# A minibinder for a DUF306 domain-containing protein

The target is a DUF306 domain-containing protein from Sphingomonadales.

Target sequence: MKKCTAFSAAALTAAFLALAGCTGDTATRPPAEVPPPAASGLSGTSWKLVNFQSSDDAQGTATPGEGRSYTLEFGADGALAMQLDCNRGRATYAAGASNALTIGPVASTRALCPQPDIGQTLAARLPDVASYTLRDGHLFLALKMDGGIFEFAPL

Starting binder sequence: DELERKVREFFEWALENGIESPEDFHAAFVRMLAENGFEDFLRYSDPETALLAPDEEYDRAKRLYQDIWQRYQALLERRRRQ

The two are predicted to dock like this:
Amino acid sequence: MKKCTAFSAAALTAAFLALAGCTGDTATRPPAEVPPPAASGLSGTSWKLVNFQSSDDAQGTATPGEGRSYTLEFGADGALAMQLDCNRGRATYAAGASNALTIGPVASTRALCPQPDIGQTLAARLPDVASYTLRDGHLFLALKMDGGIFEFAPL
Amino acid sequence: DELERKVREFFEWALENGIESPEDFHAAFVRMLAENGFEDFLRYSDPETALLAPDEEYDRAKRLYQDIWQRYQALLERRRRQ
């Protein structure tokens, strides 16, 4: 009686729960396209870096060197494209309620650009962004846990 | 080692030739690497060739280049104060 060895009511209950889990597993709804970004004003916008103000370095502000360009482009499909001076980068983003912003890991090319290169800081810290603010035509990206603020001007 | 010796020679040349901008330093440093056959470091002058290196090698090259630039800036500052 191979199927009846599950006489343990607990095993039957676990098996029943496992079957319920399997039902959920196979119900692949066609995923709606990724929900469009919230009506945040980010989609379709492009920005250039002005500075980074780290809370740990409150006395210091990091700025791009003259002639160097660091840009963000927020795509309508949740793609985030970026120029990191001599490098190019990509990530995903999702804007949420109350100006919440989530940025995924940054994938970028890996040339050594002329120094100092703030692009390494930007790429490393973008996934730590928690929120955004649009103010006076500028974009401010605030890092979680008071880690700092990136300021961008419109392109 | 050989790279460090060439870097010190490069600093002397760069000071003599008034190299101050990051872009001029970068271009001249890459040329020095090419002229002296430092191919392992030279690969990081181009995004496409840099992708071929393991992450640990890239991180070491990045730190080394940052240190080289900072050392040159210190030399420039010291000369400006004298």
């Amino acid at each position: 009686m191979k199927k009846c060895t599950a006489f343990s009511a607990a095993a039957l209950t676990a098996a029943f729960l496992a079957l319920a889990g399997c039902t959920g597993d196979t119900a692949t709804r066609p995923p709606a396209e990724v929900p469009p970004p919230a009506a945040s004003g980010l989609s379709g916008t492009s920005w250039k870096l002005v500075n980074f103000q780290s809370s740990d370095d409150a006395q210091g502000t990091a700025t791009p060197g003259e002639g160097r360009s660091y840009t963000l482009e927020f795509g309508a499909d949740g793609a985030l494209a970026m120029q990191l001076d001599c490098n190019r980068g990509r990530a995903t983003y999702a804007a949420g309620a109350s100006n919440a912003l989530t940025i995924g890991p940054v994938a970028s090319t890996r040339a050594l650009c002329p120094q100092p290169d703030i692009g390494q800081t930007l790429a490393a810290r973008l996934p730590d962004v928690a929120s955004y603010t649009l103010r006076d035509g500028h974009l401010f990206l605030a890092l979680k846990m008071d880690g700092g603020i990136f300021e961008f001007a419109p392109l | 080692d050989e790279l460090e010796r060439k870097v010190r020679e490069f600093f002397e040349w760069a000071l003599e030739n008034g190299i101050e901008s990051p872009e001029d330093f970068h271009a001249a440093f890459v040329r020095m690497l090419a002229e002296n056959g430092f191919e392992d470091f030279l690969r990081y002058s181009d995004p496409e060739t840099a992708l071929l290196a393991p992450d640990e090698e890239y991180d070491r090259a990045k730190r080394l280049y940052q240190d080289i630039w900072q050392r040159y800036q210190a030399l420039l500052e010291r000369r400006r104060r004298q």

All structures and binding changes described here are computational predictions, not experimental observations.

## Around target Arg110 and Leu112

The first candidate makes the binder substitutions P54K/Y58Q and is far inferior by the score to the starting design, which remains the baseline. Binder Pro54, in a loop, only grazes target Arg110, whereas Tyr58, in helix 4, rests against both Arg110 and Leu112 of the target. The altered binder cannot be placed reliably. Loss of the aromatic ring is a plausible cause, although this pair does not separate the two changes.

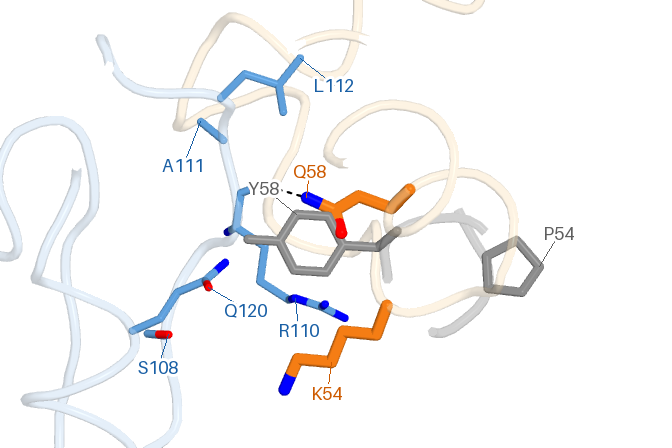
P54K/Y58Q near target Arg110, Leu112 and Gln120, with old side chains in gray, new ones in orange and target residues in blue. These views use one predicted model apiece and draw its polar contacts as dashes; the text follows the consensus of the predictions, so the two can differ.

Y44F, in helix 3, is predicted to improve binding and becomes the new baseline. Like the tyrosine before it, binder Phe44 lies against target Leu112 and shares a backbone-to-backbone hydrogen bond with it. The unchanged contacts do not explain the gain, though the hydroxyl is evidently dispensable beside this nonpolar side chain.

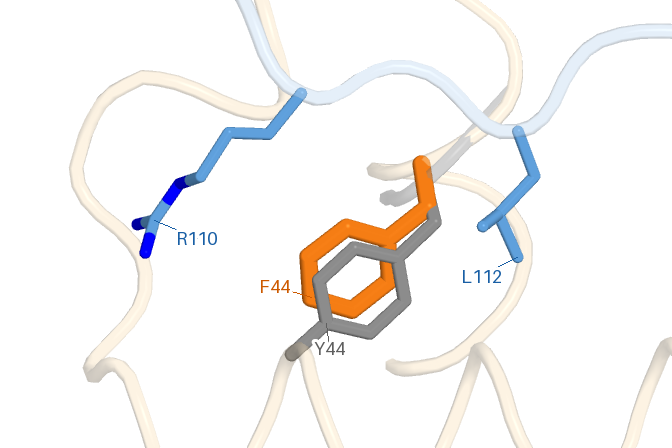
Y44F beside target Arg110 and Leu112.

The calculation disfavors H26M, in helix 2. Binder His26 sits against target Cys113 and Pro114, and methionine keeps both contacts while also reaching target Leu112. Touching more of the target is therefore not enough. The compact, polar imidazole may suit this stretch of target loop better than a flexible, largely nonpolar chain, and the baseline keeps it.

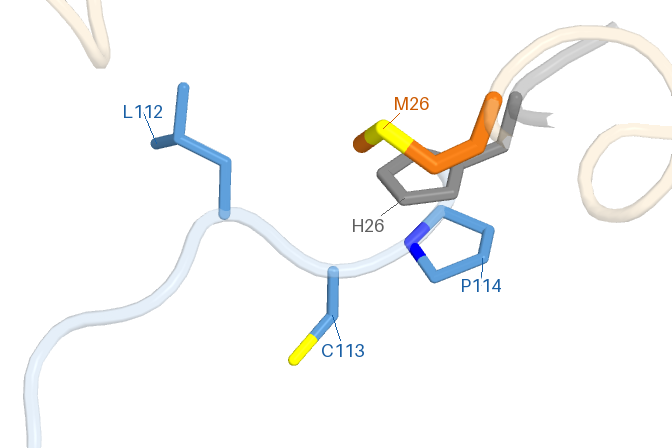
H26M with target Leu112, Cys113 and Pro114.

## The binder loop and its flanking helices

P47L is predicted to impair binding severely. Binder Pro47, in the loop after helix 3, nestles against target Thr109 and Ala111; with leucine there, no dependable arrangement of the complex emerges. Both residues are nonpolar, so the likely loss is proline's compact shape or the restraint its ring places on the backbone.

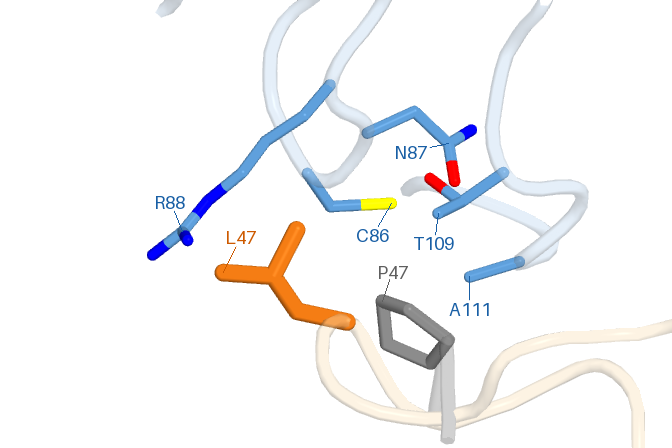
P47L near target Asn87, Thr109 and Ala111.

By the score, F41M is about level with the baseline, and it is not adopted. In the baseline, binder Phe41 of helix 3 only brushes target Leu112, and methionine does the same. So marginal a contact appears to make little distinction between two hydrophobic side chains.

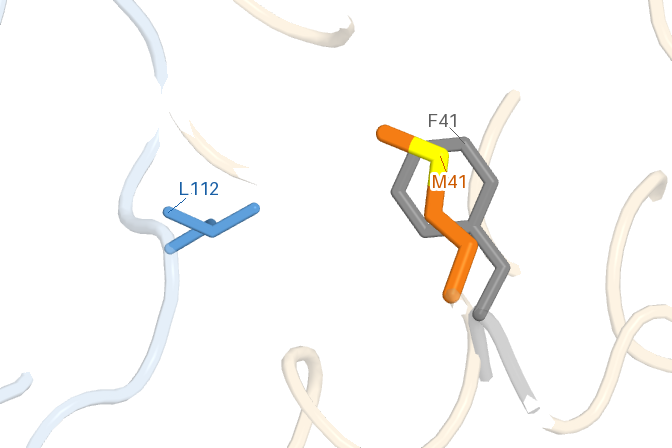
F41M next to target Leu112.

The candidate carrying P47F is inferior by the score. Where binder Pro47 meets target Thr109 and Ala111, phenylalanine lies against target Arg90 and Ser108, and the binder shifts position. Binder Gln66 gains contact with target Gln115, but binder Phe44 loses its backbone hydrogen bond to target Leu112. The larger ring seems to be accommodated at the expense of alignment elsewhere.

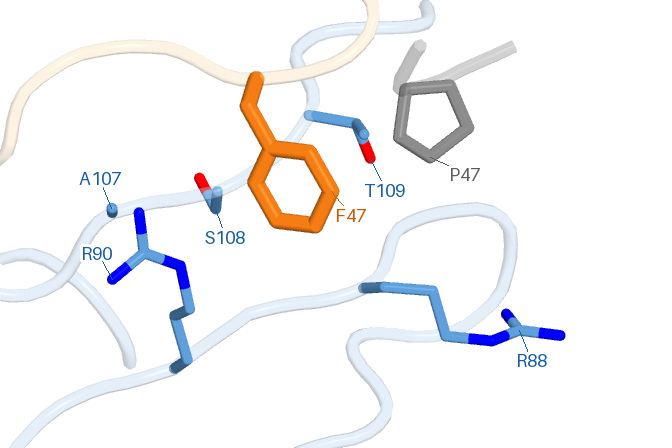
P47F near target Arg90, Ser108 and Thr109, with the old binder superimposed on the new pose.

K62R, in helix 4, leaves predicted binding essentially unchanged. Binder Lys62 touches target Leu112, and arginine extends this to target Gln120. Binder Phe41 and Leu51 also settle against target Leu112 and Thr109, respectively. The added contacts bring no clear benefit, suggesting that either long, positively charged side chain serves, and lysine stays.

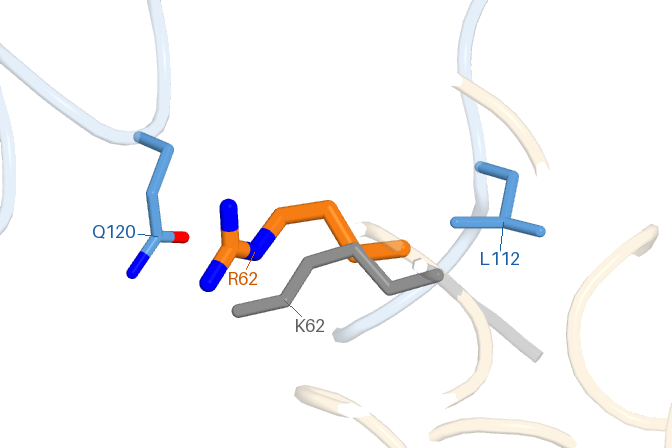
K62R with target Leu112 and Gln120.

The calculation neither favors nor disfavors V30K/L51G, and the pair is set aside. Binder position 30, in helix 2, has no persistent contact with the target as valine or lysine. In the loop, glycine removes the glancing contacts of binder Leu51 with target Thr109 and Arg110, while elsewhere binder Pro22 comes to touch target Gln115. Both substituted positions are peripheral, which probably explains the tolerance.

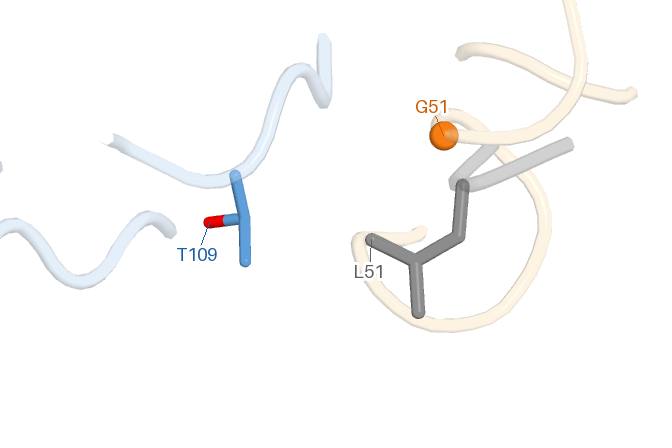
L51G beside target Thr109.

Y58M is strongly disfavored by the calculation. Binder Tyr58 spans target Arg110 and Leu112, and with methionine in its place the binder has no well-defined position on the target. This single substitution shows that position 58 matters in its own right. A broad, rigid ring can support an arginine and a leucine at once, which a flexible hydrophobic chain may fail to do; the hydroxyl could also contribute.

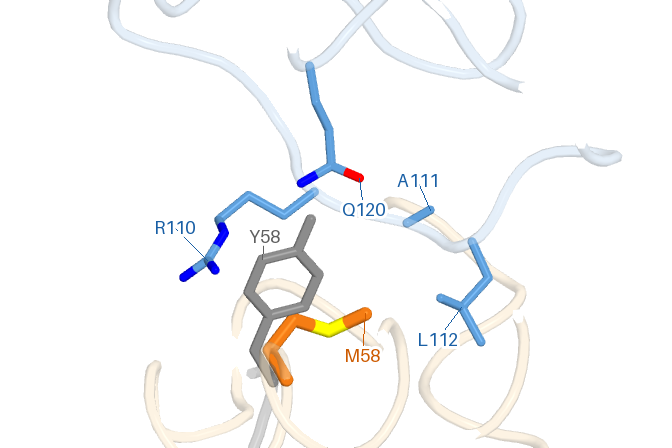
Y58M among target Arg110, Ala111, Leu112 and Gln120.

With P47Y, the design is far inferior by the score. Tyrosine keeps the proline's contact with target Thr109 but gives up target Ala111, and a new contact between binder Tyr58 and target Gln120 does not compensate. Leucine, phenylalanine and tyrosine all fall short here, consistent with a need for a small residue, a constrained backbone, or both.

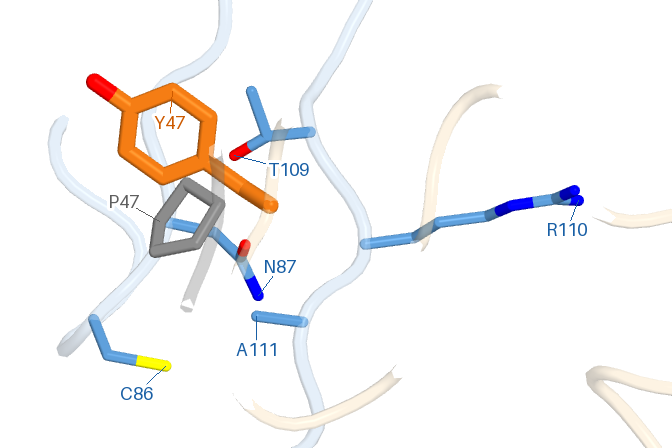
P47Y near target Thr109, Arg110 and Ala111.

## Along the target loop from Ser108 to Gln115

Y65L, in helix 4, is predicted to impair binding. Binder Tyr65 lies against target Leu112 and Gln115, and leucine touches the same residues, so the partners alone do not account for the decline. A flat aromatic face may cover this surface more fully than a shorter, branched side chain.

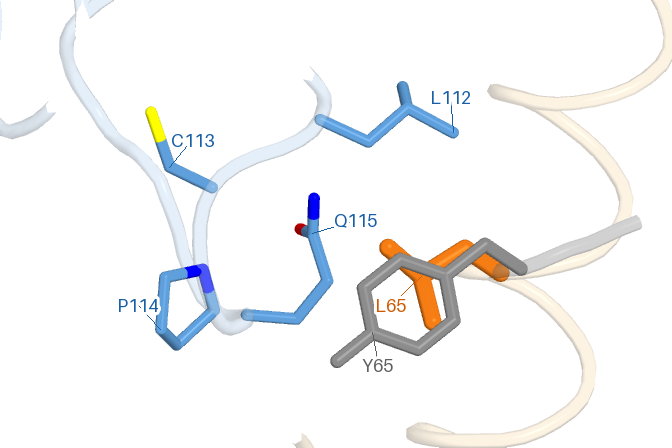
Y65L beside target Leu112, Cys113, Pro114 and Gln115.

The loop substitution A53F is disfavored by the calculation. Binder residue 53 makes a backbone hydrogen bond to target Arg110 as either alanine or phenylalanine, and binder Phe41 gains contact with target Leu112. No lost contact explains the result. The ring finds no partner on the target and may simply burden the loop with bulk.

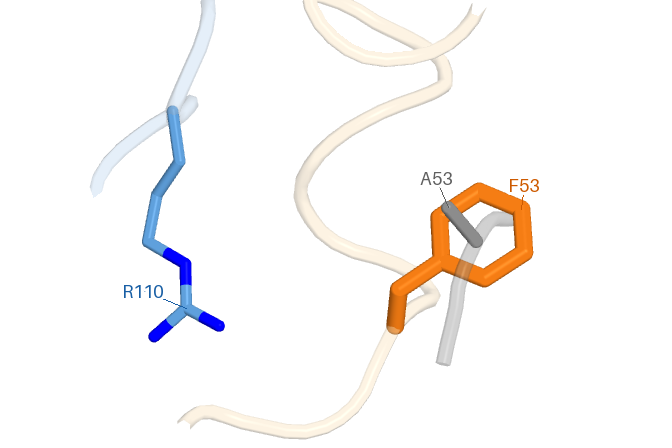
A53F next to target Arg110.

L51I/Y58D is inferior to the baseline by the score. Binder Asp58 keeps contact with target Arg110 and forms a salt bridge to it, but lacks tyrosine's contact with target Leu112. Binder Ile51 lies against target Arg90, Ala107 and Ser108, where leucine only skimmed Thr109 and Arg110. Binder Leu52 gains a backbone-to-backbone hydrogen bond with target Ser108, binder Gln66 reaches target Gln115, and binder Pro47 leaves target Thr109. The charge pair apparently cannot replace the ring, though either substitution could contribute to the decline.

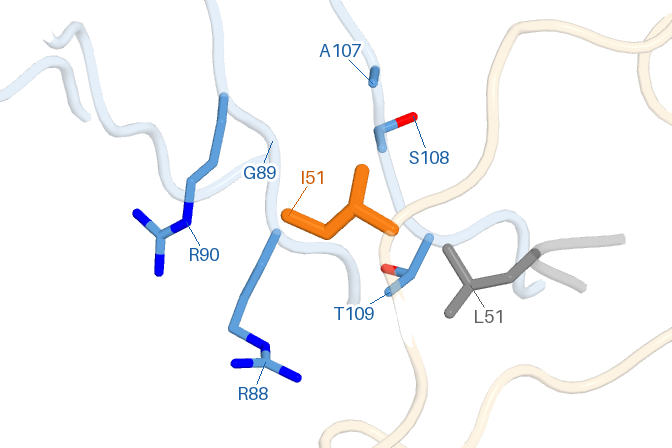
L51I near target Arg90, Ala107 and Ser108, with the old binder superimposed on the new pose.

## The helices facing target Leu112 and Pro114

E23V/F44L is superior by the score, and both substitutions enter the baseline. In helix 2, binder Glu23 gives up a salt bridge with target Arg68, and valine instead meets the nonpolar ring of target Pro114. Binder Leu44 preserves both the packing and the backbone hydrogen bond with target Leu112. Elsewhere, binder Leu51 meets target Thr109, and binder Tyr58 gains a hydrogen bond to the backbone of target Arg110. A small hydrophobic contact may be worth more than a salt bridge competing with water, but neither substitution can be credited alone.

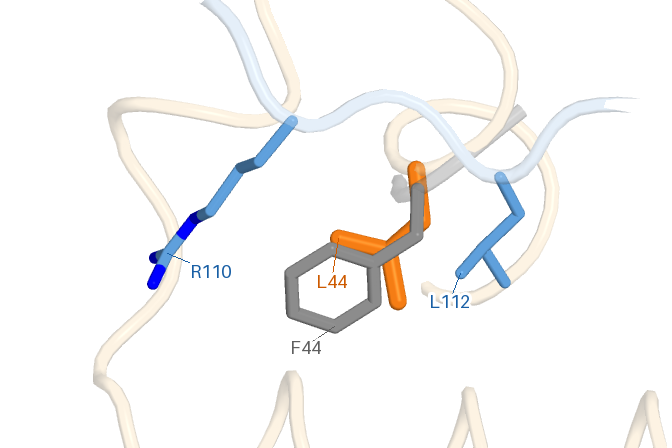
F44L beside target Arg110 and Leu112.

The calculation disfavors Y65K. Lysine keeps tyrosine's contact with target Leu112 and adds hydrogen bonds to the backbone of target Leu112 and Cys113, but no longer covers target Gln115, which binder Gln66 now touches. Binder His26 also loses a hydrogen bond that it makes in the baseline to the backbone of target Leu112. Together with Y65L, this suggests that the ring is worth more here than added polar bonds.

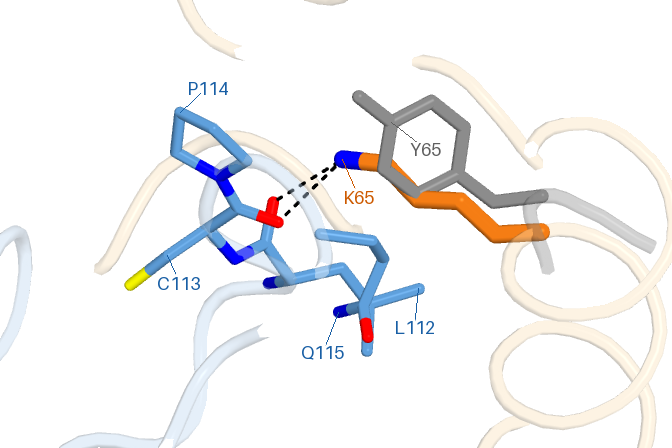
Y65K with target Leu112, Cys113 and Gln115.

S45F, in helix 3, is predicted to improve binding and is carried into the baseline. Binder Ser45 scarcely reaches target Ala111 and Leu112, whereas phenylalanine rests against Leu112. Binder Tyr58 gains a hydrogen bond to target Gln120 and binder Gln66 meets target Gln115, although binder His26 loses its bond to the target Leu112 backbone. The likeliest benefit is a more complete nonpolar enclosure of that leucine.

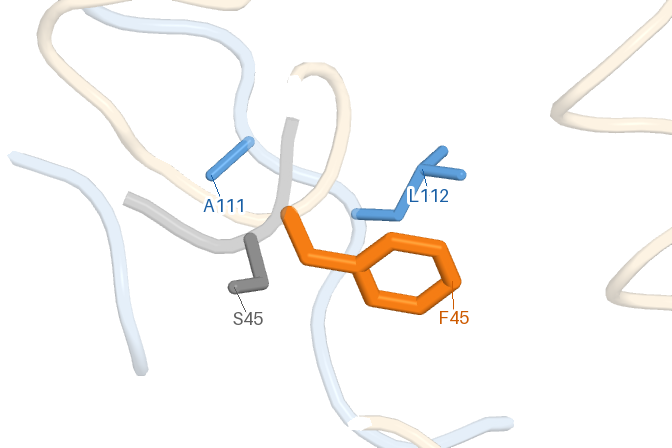
S45F next to target Ala111 and Leu112.

Y65F makes no appreciable difference to predicted binding, so tyrosine stays. Phenylalanine retains the contacts with target Leu112 and Gln115, and binder His26 recovers its hydrogen bond to the target Leu112 backbone. Set beside leucine and lysine, this result points to the aromatic ring as the useful part of binder Tyr65, with the hydroxyl optional.

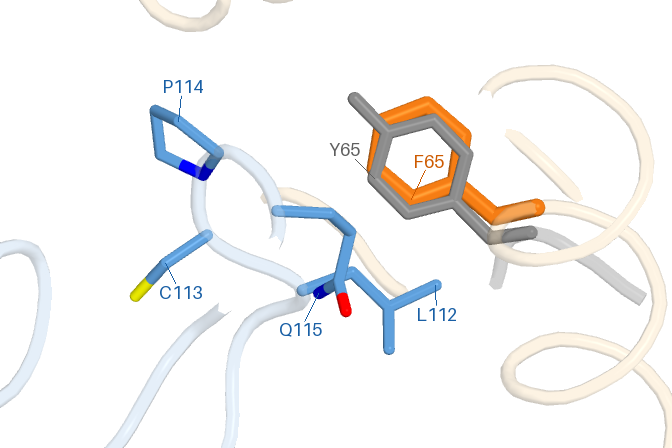
Y65F beside target Leu112, Pro114 and Gln115.

L44N is comparable to the baseline by the score and is not kept. Asparagine, like leucine, touches target Leu112 and maintains the backbone-to-backbone hydrogen bond. Tolerance of a polar side chain suggests that, at least with binder Phe45 alongside, position 44 contributes largely through its main chain.

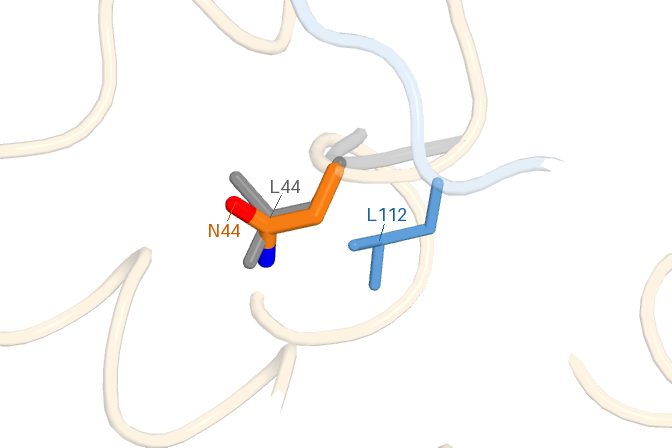
L44N next to target Leu112.

The calculation is essentially indifferent to L51G/P54S, and the baseline stands. Glycine reduces binder Leu51's packing against target Arg110 to a light touch, and binder position 54 only grazes that arginine as proline or serine. Binder Ala50 loses a backbone hydrogen bond to target Arg110 but gains contact with target Ala111, while binder Gln66 forms a hydrogen bond to target Gln115. These two loop side chains seem to matter little, or the small adjustments offset one another.

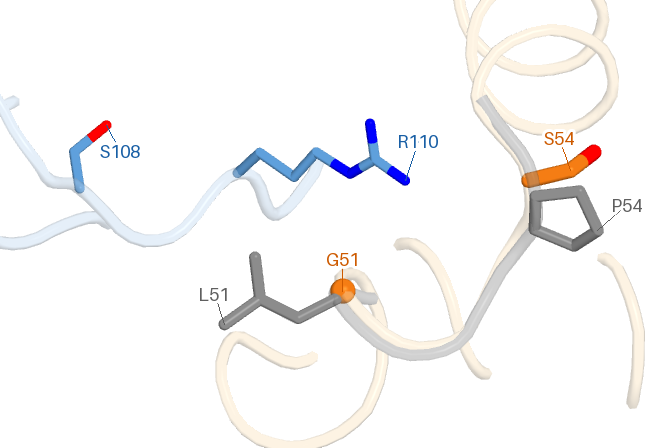
L51G/P54S near target Ser108 and Arg110.

## The interface as a whole

The best design carries E23V/Y44L/S45F relative to the start, with position 44 changed by way of phenylalanine. It is far superior to the starting design by the score, and its interface is predicted with confidence.

Final binder sequence: DELERKVREFFEWALENGIESPVDFHAAFVRMLAENGFEDFLRLFDPETALLAPDEEYDRAKRLYQDIWQRYQALLERRRRQ

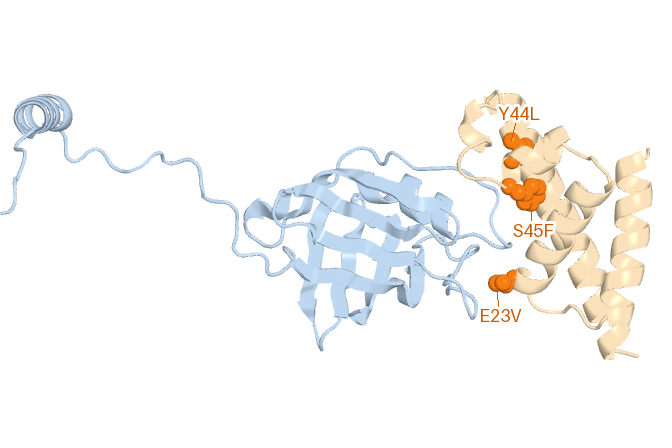
The whole final complex, with the target in pale blue, the binder in pale orange and the side chains of E23V/Y44L/S45F as orange spheres.

The predictions favor a binder that surrounds target Leu112 while holding target Arg110. Binder Leu44, Phe45, Tyr58, Lys62 and Tyr65 gather around the leucine. Position 45 does better with phenylalanine than serine, position 58 prefers tyrosine to every replacement tried, and position 65 calls for an aromatic ring. Position 62 accepts lysine or arginine, and position 44 supplies its backbone hydrogen bond with either leucine or asparagine.

Target Arg110 is held by a salt bridge from binder Asp55, backbone hydrogen bonds from binder Ala50 and Ala53, and the ring of binder Tyr58. To one side, binder Pro47 fits against target Thr109 and Ala111. To the other, binder Val23 and His26 cover target Pro114, while binder Tyr65, Gln66 and Trp69 meet target Gln115. The roles of binder Ala50, Asp55, Gln66 and Trp69 rest on modelled contacts alone, since none was substituted.

The calculations argue against bulky replacements for binder Pro47 or Ala53, methionine in place of His26, and loss of the ring at position 58 or 65. They allow some latitude at binder positions 30, 41, 51 and 54. Extra contacts alone do not ensure better predicted binding: the favored designs preserve the binder loop and keep aromatic surfaces against target Arg110 and Leu112.